Engineer: The site features a tryptophan on a strand of the target, a DUF4442 domain-containing protein. The binder is a nanobody, and numbering runs sequentially along each chain.

Target: MIPYTGTIRPLVLDWTAGSARVALADRRRVRNHLRSIHAVALTNLGEFASGLALVGGLGPGTQSIVTRLETRYHHKARGRLVAAGSAPVDPVDEECERLARAVIHDEEGRLVAEVVATWRLRPRPEAPA

Starting nanobody: QVQLQESGGGLVQAGGSLRLSCAASGRISSTFLMGWFRQAPGKEREFVAAIEWSRGSTNYADSVKGRFTISRDNAKNTVYLQMNSLKPEDTAVYYCAAVNLGSPSLYTIYWGQGTQVTVSS

A model of the two together, with the target as the first chain:
Amino acid sequence: MIPYTGTIRPLVLDWTAGSARVALADRRRVRNHLRSIHAVALTNLGEFASGLALVGGLGPGTQSIVTRLETRYHHKARGRLVAAGSAPVDPVDEECERLARAVIHDEEGRLVAEVVATWRLRPRPEAPA
Amino acid sequence: QVQLQESGGGLVQAGGSLRLSCAASGRISSTFLMGWFRQAPGKEREFVAAIEWSRGSTNYADSVKGRFTISRDNAKNTVYLQMNSLKPEDTAVYYCAAVNLGSPSLYTIYWGQGTQVTVSS
């Protein structure tokens, strides 16, 4: 029941078209009843990193909405985490879907989680009526 | 639905200062992360700085640490970027961005239109 996102302090380390790295500290607020980072926090970090990677290659005004998230968990998440997001950078001329990925490692280099996100892209929306 | 409007760009000599503003319309909740990105001609858009809306915690790209300061005014729905000790390599279009970290299934990054900053030697 603890709000995930009001307790995260993400740190954007790098961001270029098709690539992003985002850090998340192991803060007490995201470690709750299991003394590890909540699985939801990992999925959201991966969504964020993959989304940044994707939208970094898009022009202003292009919207991106996640329509599917798949997360594979490998290890308990403790300590500082880094999510490395990657996505294709092909131009978007019409509404489409694209896959973006994030891999999350802890400070010892262990693979904590992998996130695959399906993003629906809508190029430059019309002005509001 | 969030709209962002940057202002404060312009021409300045190296070593000078500028302050960018980004006014947000729409609701900015406590879970928002807001920030500044820039894109120089022929280069990819790069991260500059970010601030958590509710707590004011900040993050900076290494290239601007110690020279740029991000801040916000929650009452005015506005984010600022104070840019000091400007260098010609800071020349770029600066974009304001907002993302709601509290909506994992409906993740949208909102971008402003950009404001030009030109630093002459």

Analyst: That is the target's Trp15, which meets the nanobody's framework residues Phe37 and Phe47, while CDR3 reaches target Phe48, Val55, Ile65 and Trp119. All structures and binding effects here are computed, not measured.

Engineer: Each trial mutates the best design so far. In CDR3, Thr108 grazes target Ser64. Say what T108Q does to the interaction.

Analyst: Nothing notable; the predicted interaction holds. Glutamine reaches target Ile65 without apparent benefit, so threonine stays.

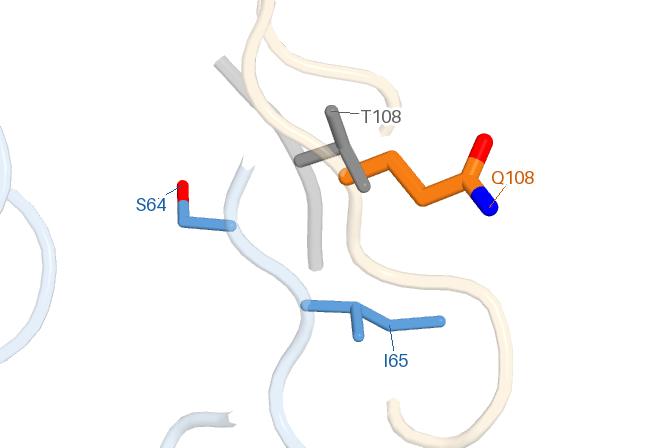
T108Q beside target Ser64 and Ile65, with the old side chain gray, the new one orange and target residues blue. Dashes in these pictures mark polar contacts in a single prediction; the discussion ignores those that don't recur across predictions.

Engineer: Glu52 in CDR2 brushes target Pro10. Is E52M likely to hurt?

Analyst: No, it should help, and it is kept. Methionine finds no steady partner, though the nanobody's Ala50 now meets target Trp15. The contacts don't clearly explain the gain.

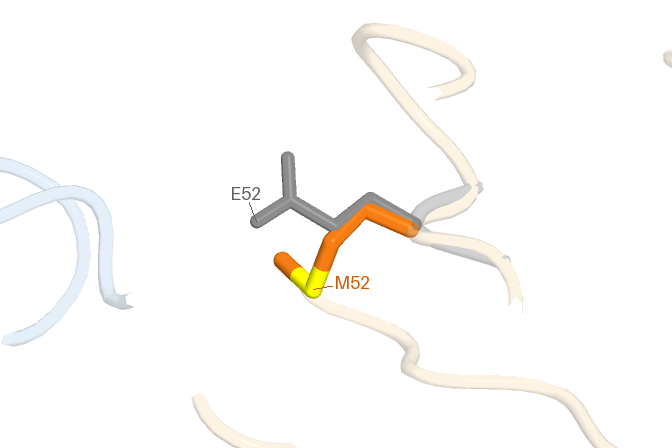
E52M, with the old binder laid onto the new pose.

Engineer: Leu33 in CDR1 contacts target Val12, Trp15 and Leu52. In CDR3, Gly102's backbone hydrogen-bonds to target Thr5, Pro104 skims Thr5, Glu47 and Val66, and Tyr110 has no steady contact. Characterise L33F, G102A, P104Y and Y110W together.

Analyst: Unchanged predicted binding, so none is kept. The pose shifts: Phe33 meets target Trp15 and Phe48, Tyr104 meets Tyr4 and Thr5, and Trp110 meets Gly61, while Ala102 loses the hydrogen bond. Gains and losses may cancel.

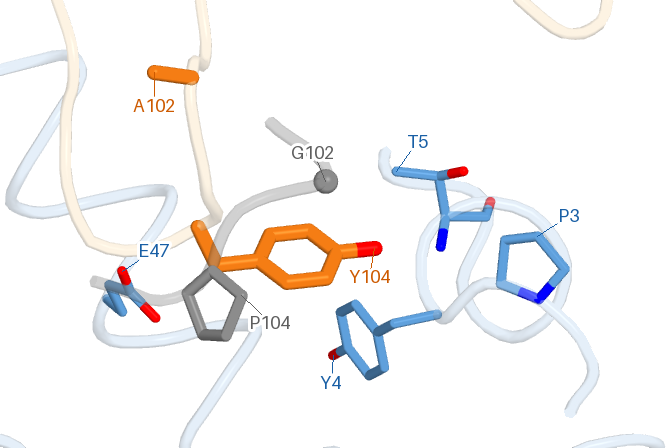
P104Y and G102A near target Pro3, Tyr4, Thr5 and Glu47.

Engineer: Met52 lacks a partner, while CDR3's Tyr107 lies against target Glu47, Phe48 and Trp119, with a backbone hydrogen bond to Ser64. Can M52D with Y107W out-bind the best design so far?

Analyst: No, it ties in the prediction and is set aside. Asp52 grazes target Pro10. Trp107 covers target Phe48, Gly51, Leu52 and Trp119 but lacks the Ser64 bond, perhaps an even trade.

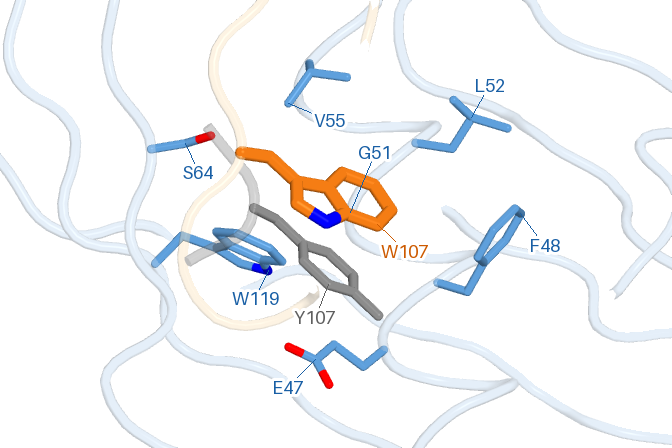
Y107W among target Phe48, Gly51, Leu52 and Trp119.

Engineer: Arg55 in CDR2 rests against target Arg9. How does R55W stack up?

Analyst: Roughly level in the model, so arginine stays. Tryptophan also rests there, suggesting that removing the like charge isn't enough by itself.

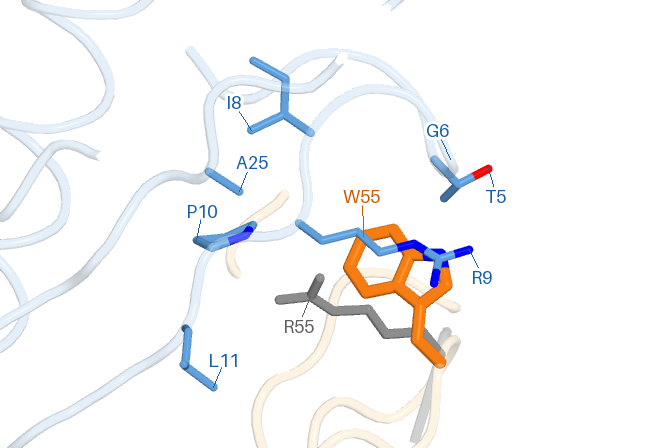
R55W near target Arg9, Pro10 and Leu11.

Engineer: Back to Tyr107, against target Glu47, Phe48 and Trp119. What does Y107H do?

Analyst: The predicted interaction holds, and tyrosine stays. Histidine retains target Trp119 and the backbone bond to Ser64, so a smaller ring seems adequate.

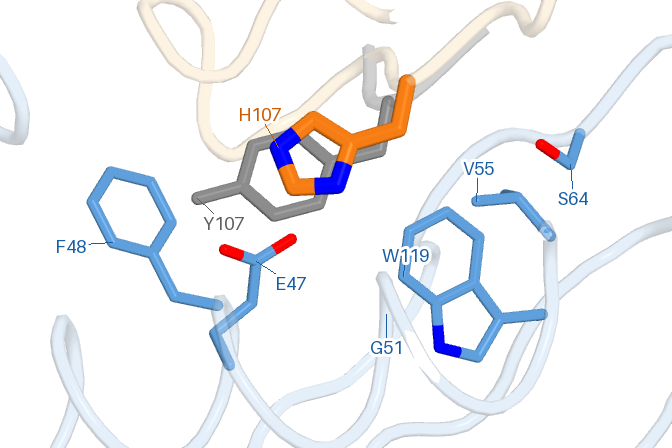
Y107H near target Phe48, Ser64 and Trp119.

Engineer: CDR3's Val99 has no steady contact, and Gly102 bonds to target Thr5. Is V99T with G102A likely to hurt?

Analyst: Yes, it likely hurts, and both are dropped. The model can't place this nanobody reliably, so there are no contacts to interpret. G102A appeared in an earlier tie, casting suspicion on polar Thr99 without isolating it.

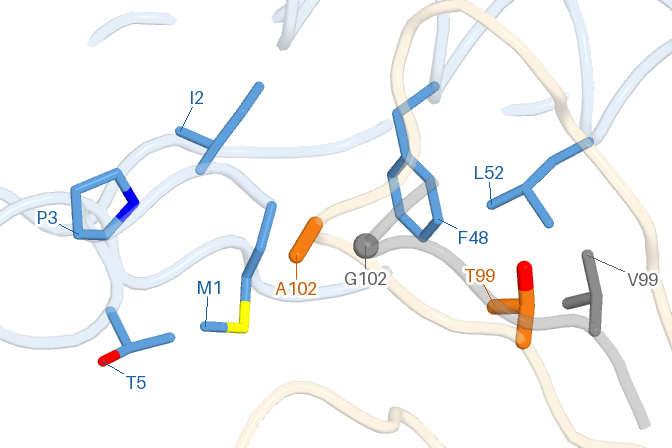
G102A and V99T near target Thr5, Phe48 and Leu52.

Engineer: Phe32 in CDR1 has no steady partner, and Thr108 skims target Gln63 and Ser64. Characterise F32E with T108I.

Analyst: Improved predicted binding; both carry forward. The pose shifts, Glu32 hydrogen-bonds to target Thr5, and Ile108 grazes Gln63. The nanobody's Ser105 also gains target Glu47 and Val66. The new polar contacts may help, but neither mutation can claim the credit alone.

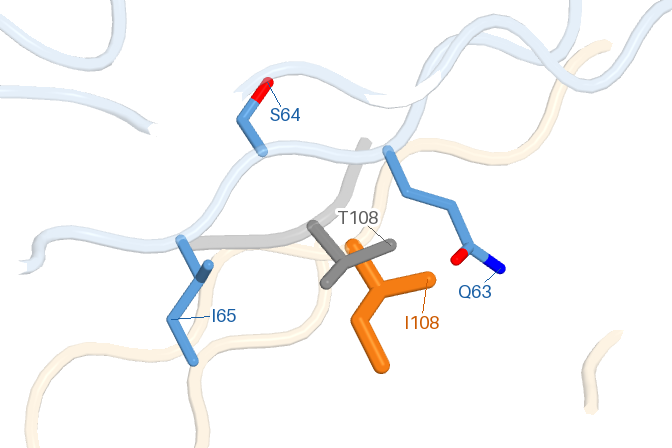
T108I beside target Gln63, Ser64 and Ile65.

Engineer: Val99 now sits against target Trp15. Can V99Y out-bind the best design so far?

Analyst: No, it is predicted to fall short, so valine stays. Tyrosine reaches target Phe48, Gly51 and Leu52, but the pose moves, breaking hydrogen bonds from Asn59 to target Leu13 and Ser105 to target Glu47. The ring probably fits poorly where valine sat.

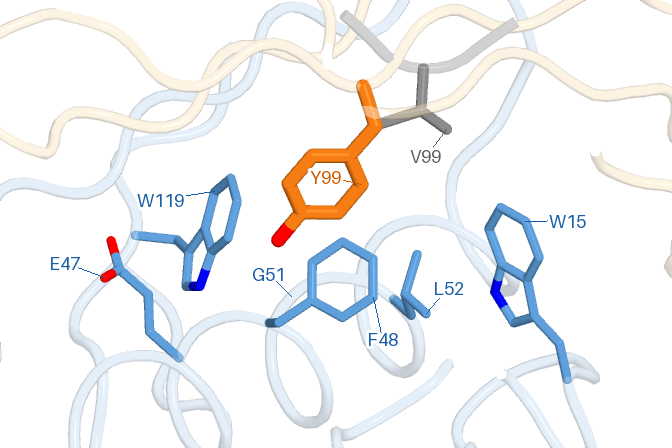
V99Y among target Trp15, Phe48, Gly51 and Leu52.

Engineer: CDR1's Ser30 has no steady contact. CDR3's Ser105 hydrogen-bonds to target Glu47 and pairs backbones with Val66. How does S30T with S105W compare?

Analyst: Behind in the model; both are dropped. Thr30 stays free, and Trp105 only skims target Met1, Val66 and Thr67. The pose shifts, losing both bonds at 105 and Tyr107's backbone pairing with target Ser64. Bulk may pry the loop off that strand.

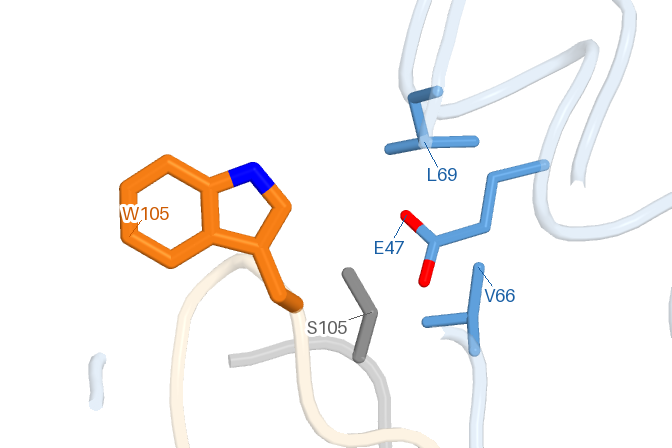
S105W near target Glu47, Val66 and Leu69.

Engineer: Thr58 in CDR2 lacks a partner, and Ser105 still holds target Glu47 and Val66. Say what T58S with S105G does.

Analyst: It tightens the predicted interaction, and both are kept. Ser58 brushes target Leu11. Gly105 preserves the backbone pairing with target Val66, while Tyr107 takes over the hydrogen bond to Glu47. Glycine may make room for that, though the pair isn't separated.

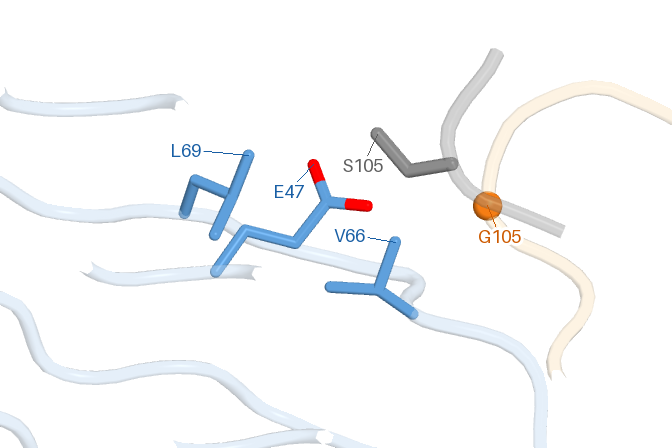
S105G near target Glu47, Val66 and Leu69.

Engineer: In CDR3, Leu106 skims target Gln63, Ser64 and Ile65, and Ile109 contacts Trp15 and Val55. Is L106P with I109M likely to hurt?

Analyst: Yes, the predicted loss is large, and both are dropped. Met109 keeps the same partners and Pro106 meets target Ile65, but the pose shifts. Gly105 loses its pairing with target Val66, and Tyr107 its bonds to target Tyr4 and Glu47. Proline's constrained backbone plausibly distorts this stretch, although methionine could contribute.

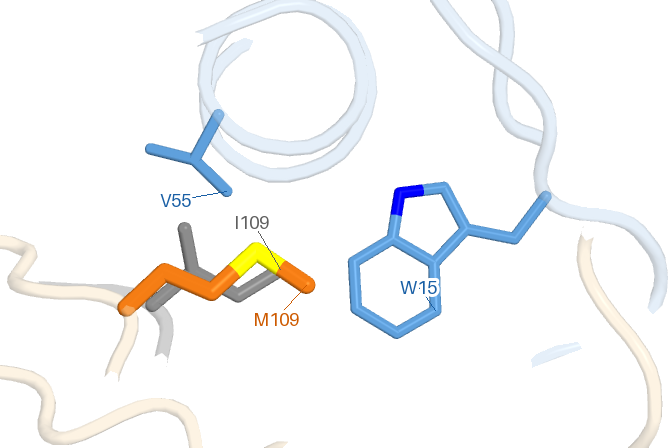
I109M beside target Trp15 and Val55.

Engineer: Gly105 pairs with target Val66. Tyr107 bonds to target Tyr4, Glu47 and Ser64 and contacts Phe48, Gly51 and Trp119. Characterise G105F with Y107R.

Analyst: Impaired predicted binding; neither is kept. Phe105 preserves the pairing, and Arg107 forms a salt bridge with target Glu47 but gives up Phe48 and Gly51. The pose moves, and Val99 leaves target Trp15. The charge pair apparently can't offset the lost packing or added bulk.

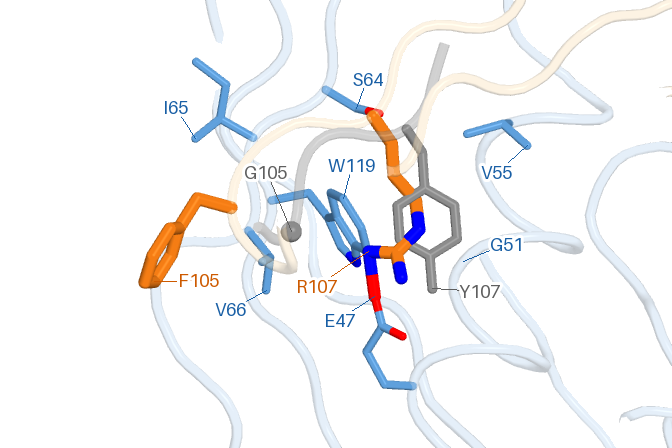
Y107R and G105F near target Glu47, Ser64, Val66 and Trp119.

Engineer: Met52 now touches target Pro10 and Phe48, while Pro104 has no steady contact. Can M52L with P104I out-bind the best design so far?

Analyst: No, it falls short in the prediction and is dropped. Leu52 keeps only target Pro10, Ile104 finds nothing, and Tyr107 loses its bonds to target Tyr4 and Glu47. Shorter reach at 52 or a looser loop could be responsible.

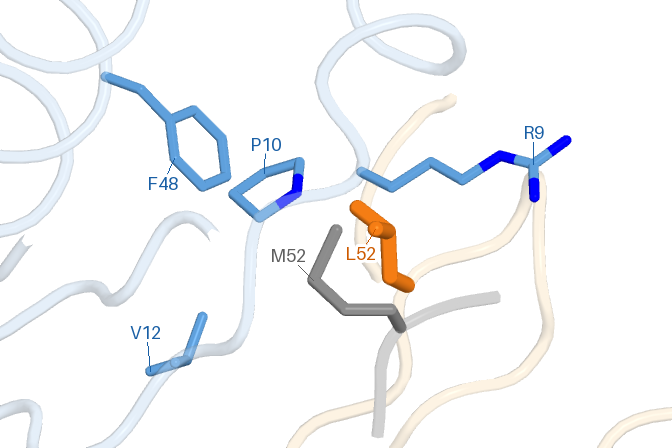
M52L near target Pro10, Val12 and Phe48.

Engineer: Val99 contacts target Trp15 and Leu52, and Pro104 remains free. How does V99I with P104Y stack up?

Analyst: Behind, as modelled, so neither stays. Ile99 retains only target Trp15, Tyr104 grazes Ile65, and Tyr107 loses the same bonds. Proline may help shape the loop, but P104Y appeared in an earlier tie, so crowding at 99 is also plausible.

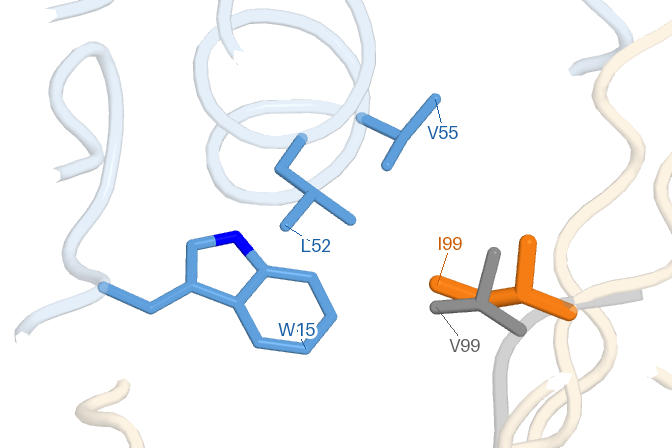
V99I near target Trp15, Leu52 and Val55.

Engineer: CDR3's Leu101 leans on target Tyr4. What does L101I do?

Analyst: It tightens the predicted interaction and is kept. Isoleucine meets target Phe48 instead, and Glu32 gains hydrogen bonds to target Thr5. These seem to outweigh Leu33 losing target Leu52 and Tyr107 losing its bond to target Tyr4.

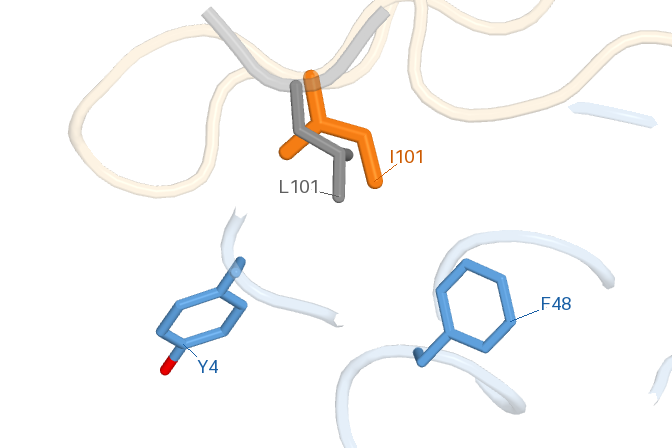
L101I near target Tyr4 and Phe48.

Engineer: Arg55 presses against the like-charged target Arg9, CDR2's Ser57 brushes target Pro10, Ile101 meets target Phe48, and Gly102 has no steady partner. Are R55S, S57G, I101M and G102P together likely to hurt?

Analyst: No, they should help, and all are kept. Ser55 only grazes target Arg9, Gly57 skims Leu11, and Met101 holds Phe48. Pro102 stays free, and Glu32 loses its bond to target Thr5's backbone. Less repulsion and a stiffer loop may contribute, but R55W also removed the charge and merely tied.

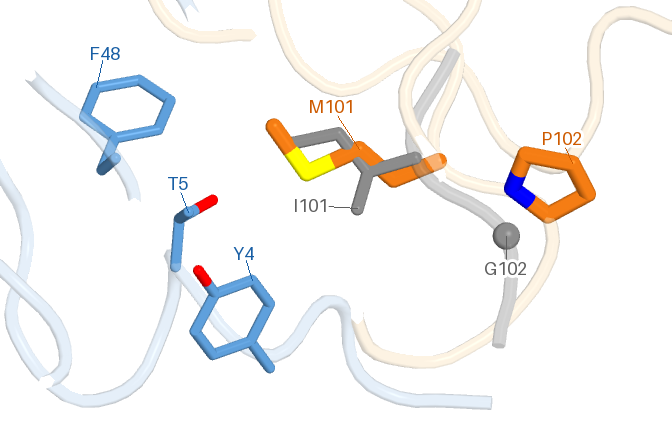
I101M and G102P near target Tyr4, Thr5 and Phe48.

Engineer: Which design is best overall?

Analyst: That last one, with a confidently modelled interface and far better predicted binding than the start. It carries F32E, E52M, R55S, S57G, T58S, L101M, G102P, S105G and T108I.

Final nanobody: QVQLQESGGGLVQAGGSLRLSCAASGRISSTELMGWFRQAPGKEREFVAAIMWSSGGSNYADSVKGRFTISRDNAKNTVYLQMNSLKPEDTAVYYCAAVNMPSPGLYIIYWGQGTQVTVSS

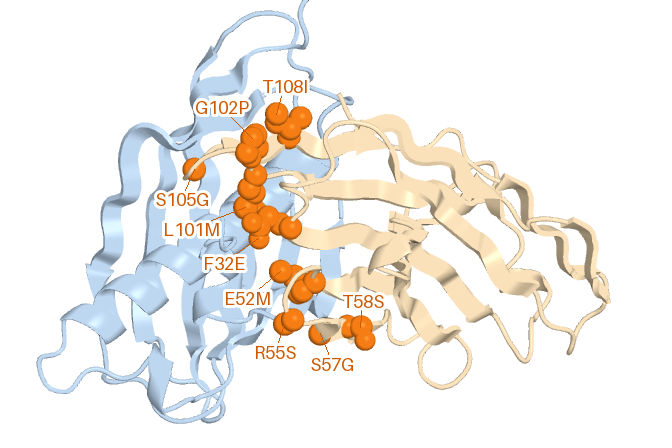
The final complex, with the target pale blue, the binder pale orange and side chains that differ from the start as orange spheres.

Engineer: What does this target want from a binder?

Analyst: The predictions favor a hydrophobic cover over target Trp15, supplied by Leu33, Phe37, Phe47, Val99 and Ile109, and nonpolar side chains against target Phe48, here Leu33, Met52 and Met101. They also favor CDR3 running along the target's backbone, with Gly105, Tyr107 and Ile109 paired to target Val66, Ser64 and Gly61. An aromatic ring suits 107, where tyrosine both meets target Trp119 and hydrogen-bonds to Glu47.

They disfavor replacing Val99, bulk at 105, proline at 106 and arginine at 107, though only V99Y is isolated from other mutations. Throughout, extra contacts offer little predicted benefit when they cost the loop its hydrogen bonds.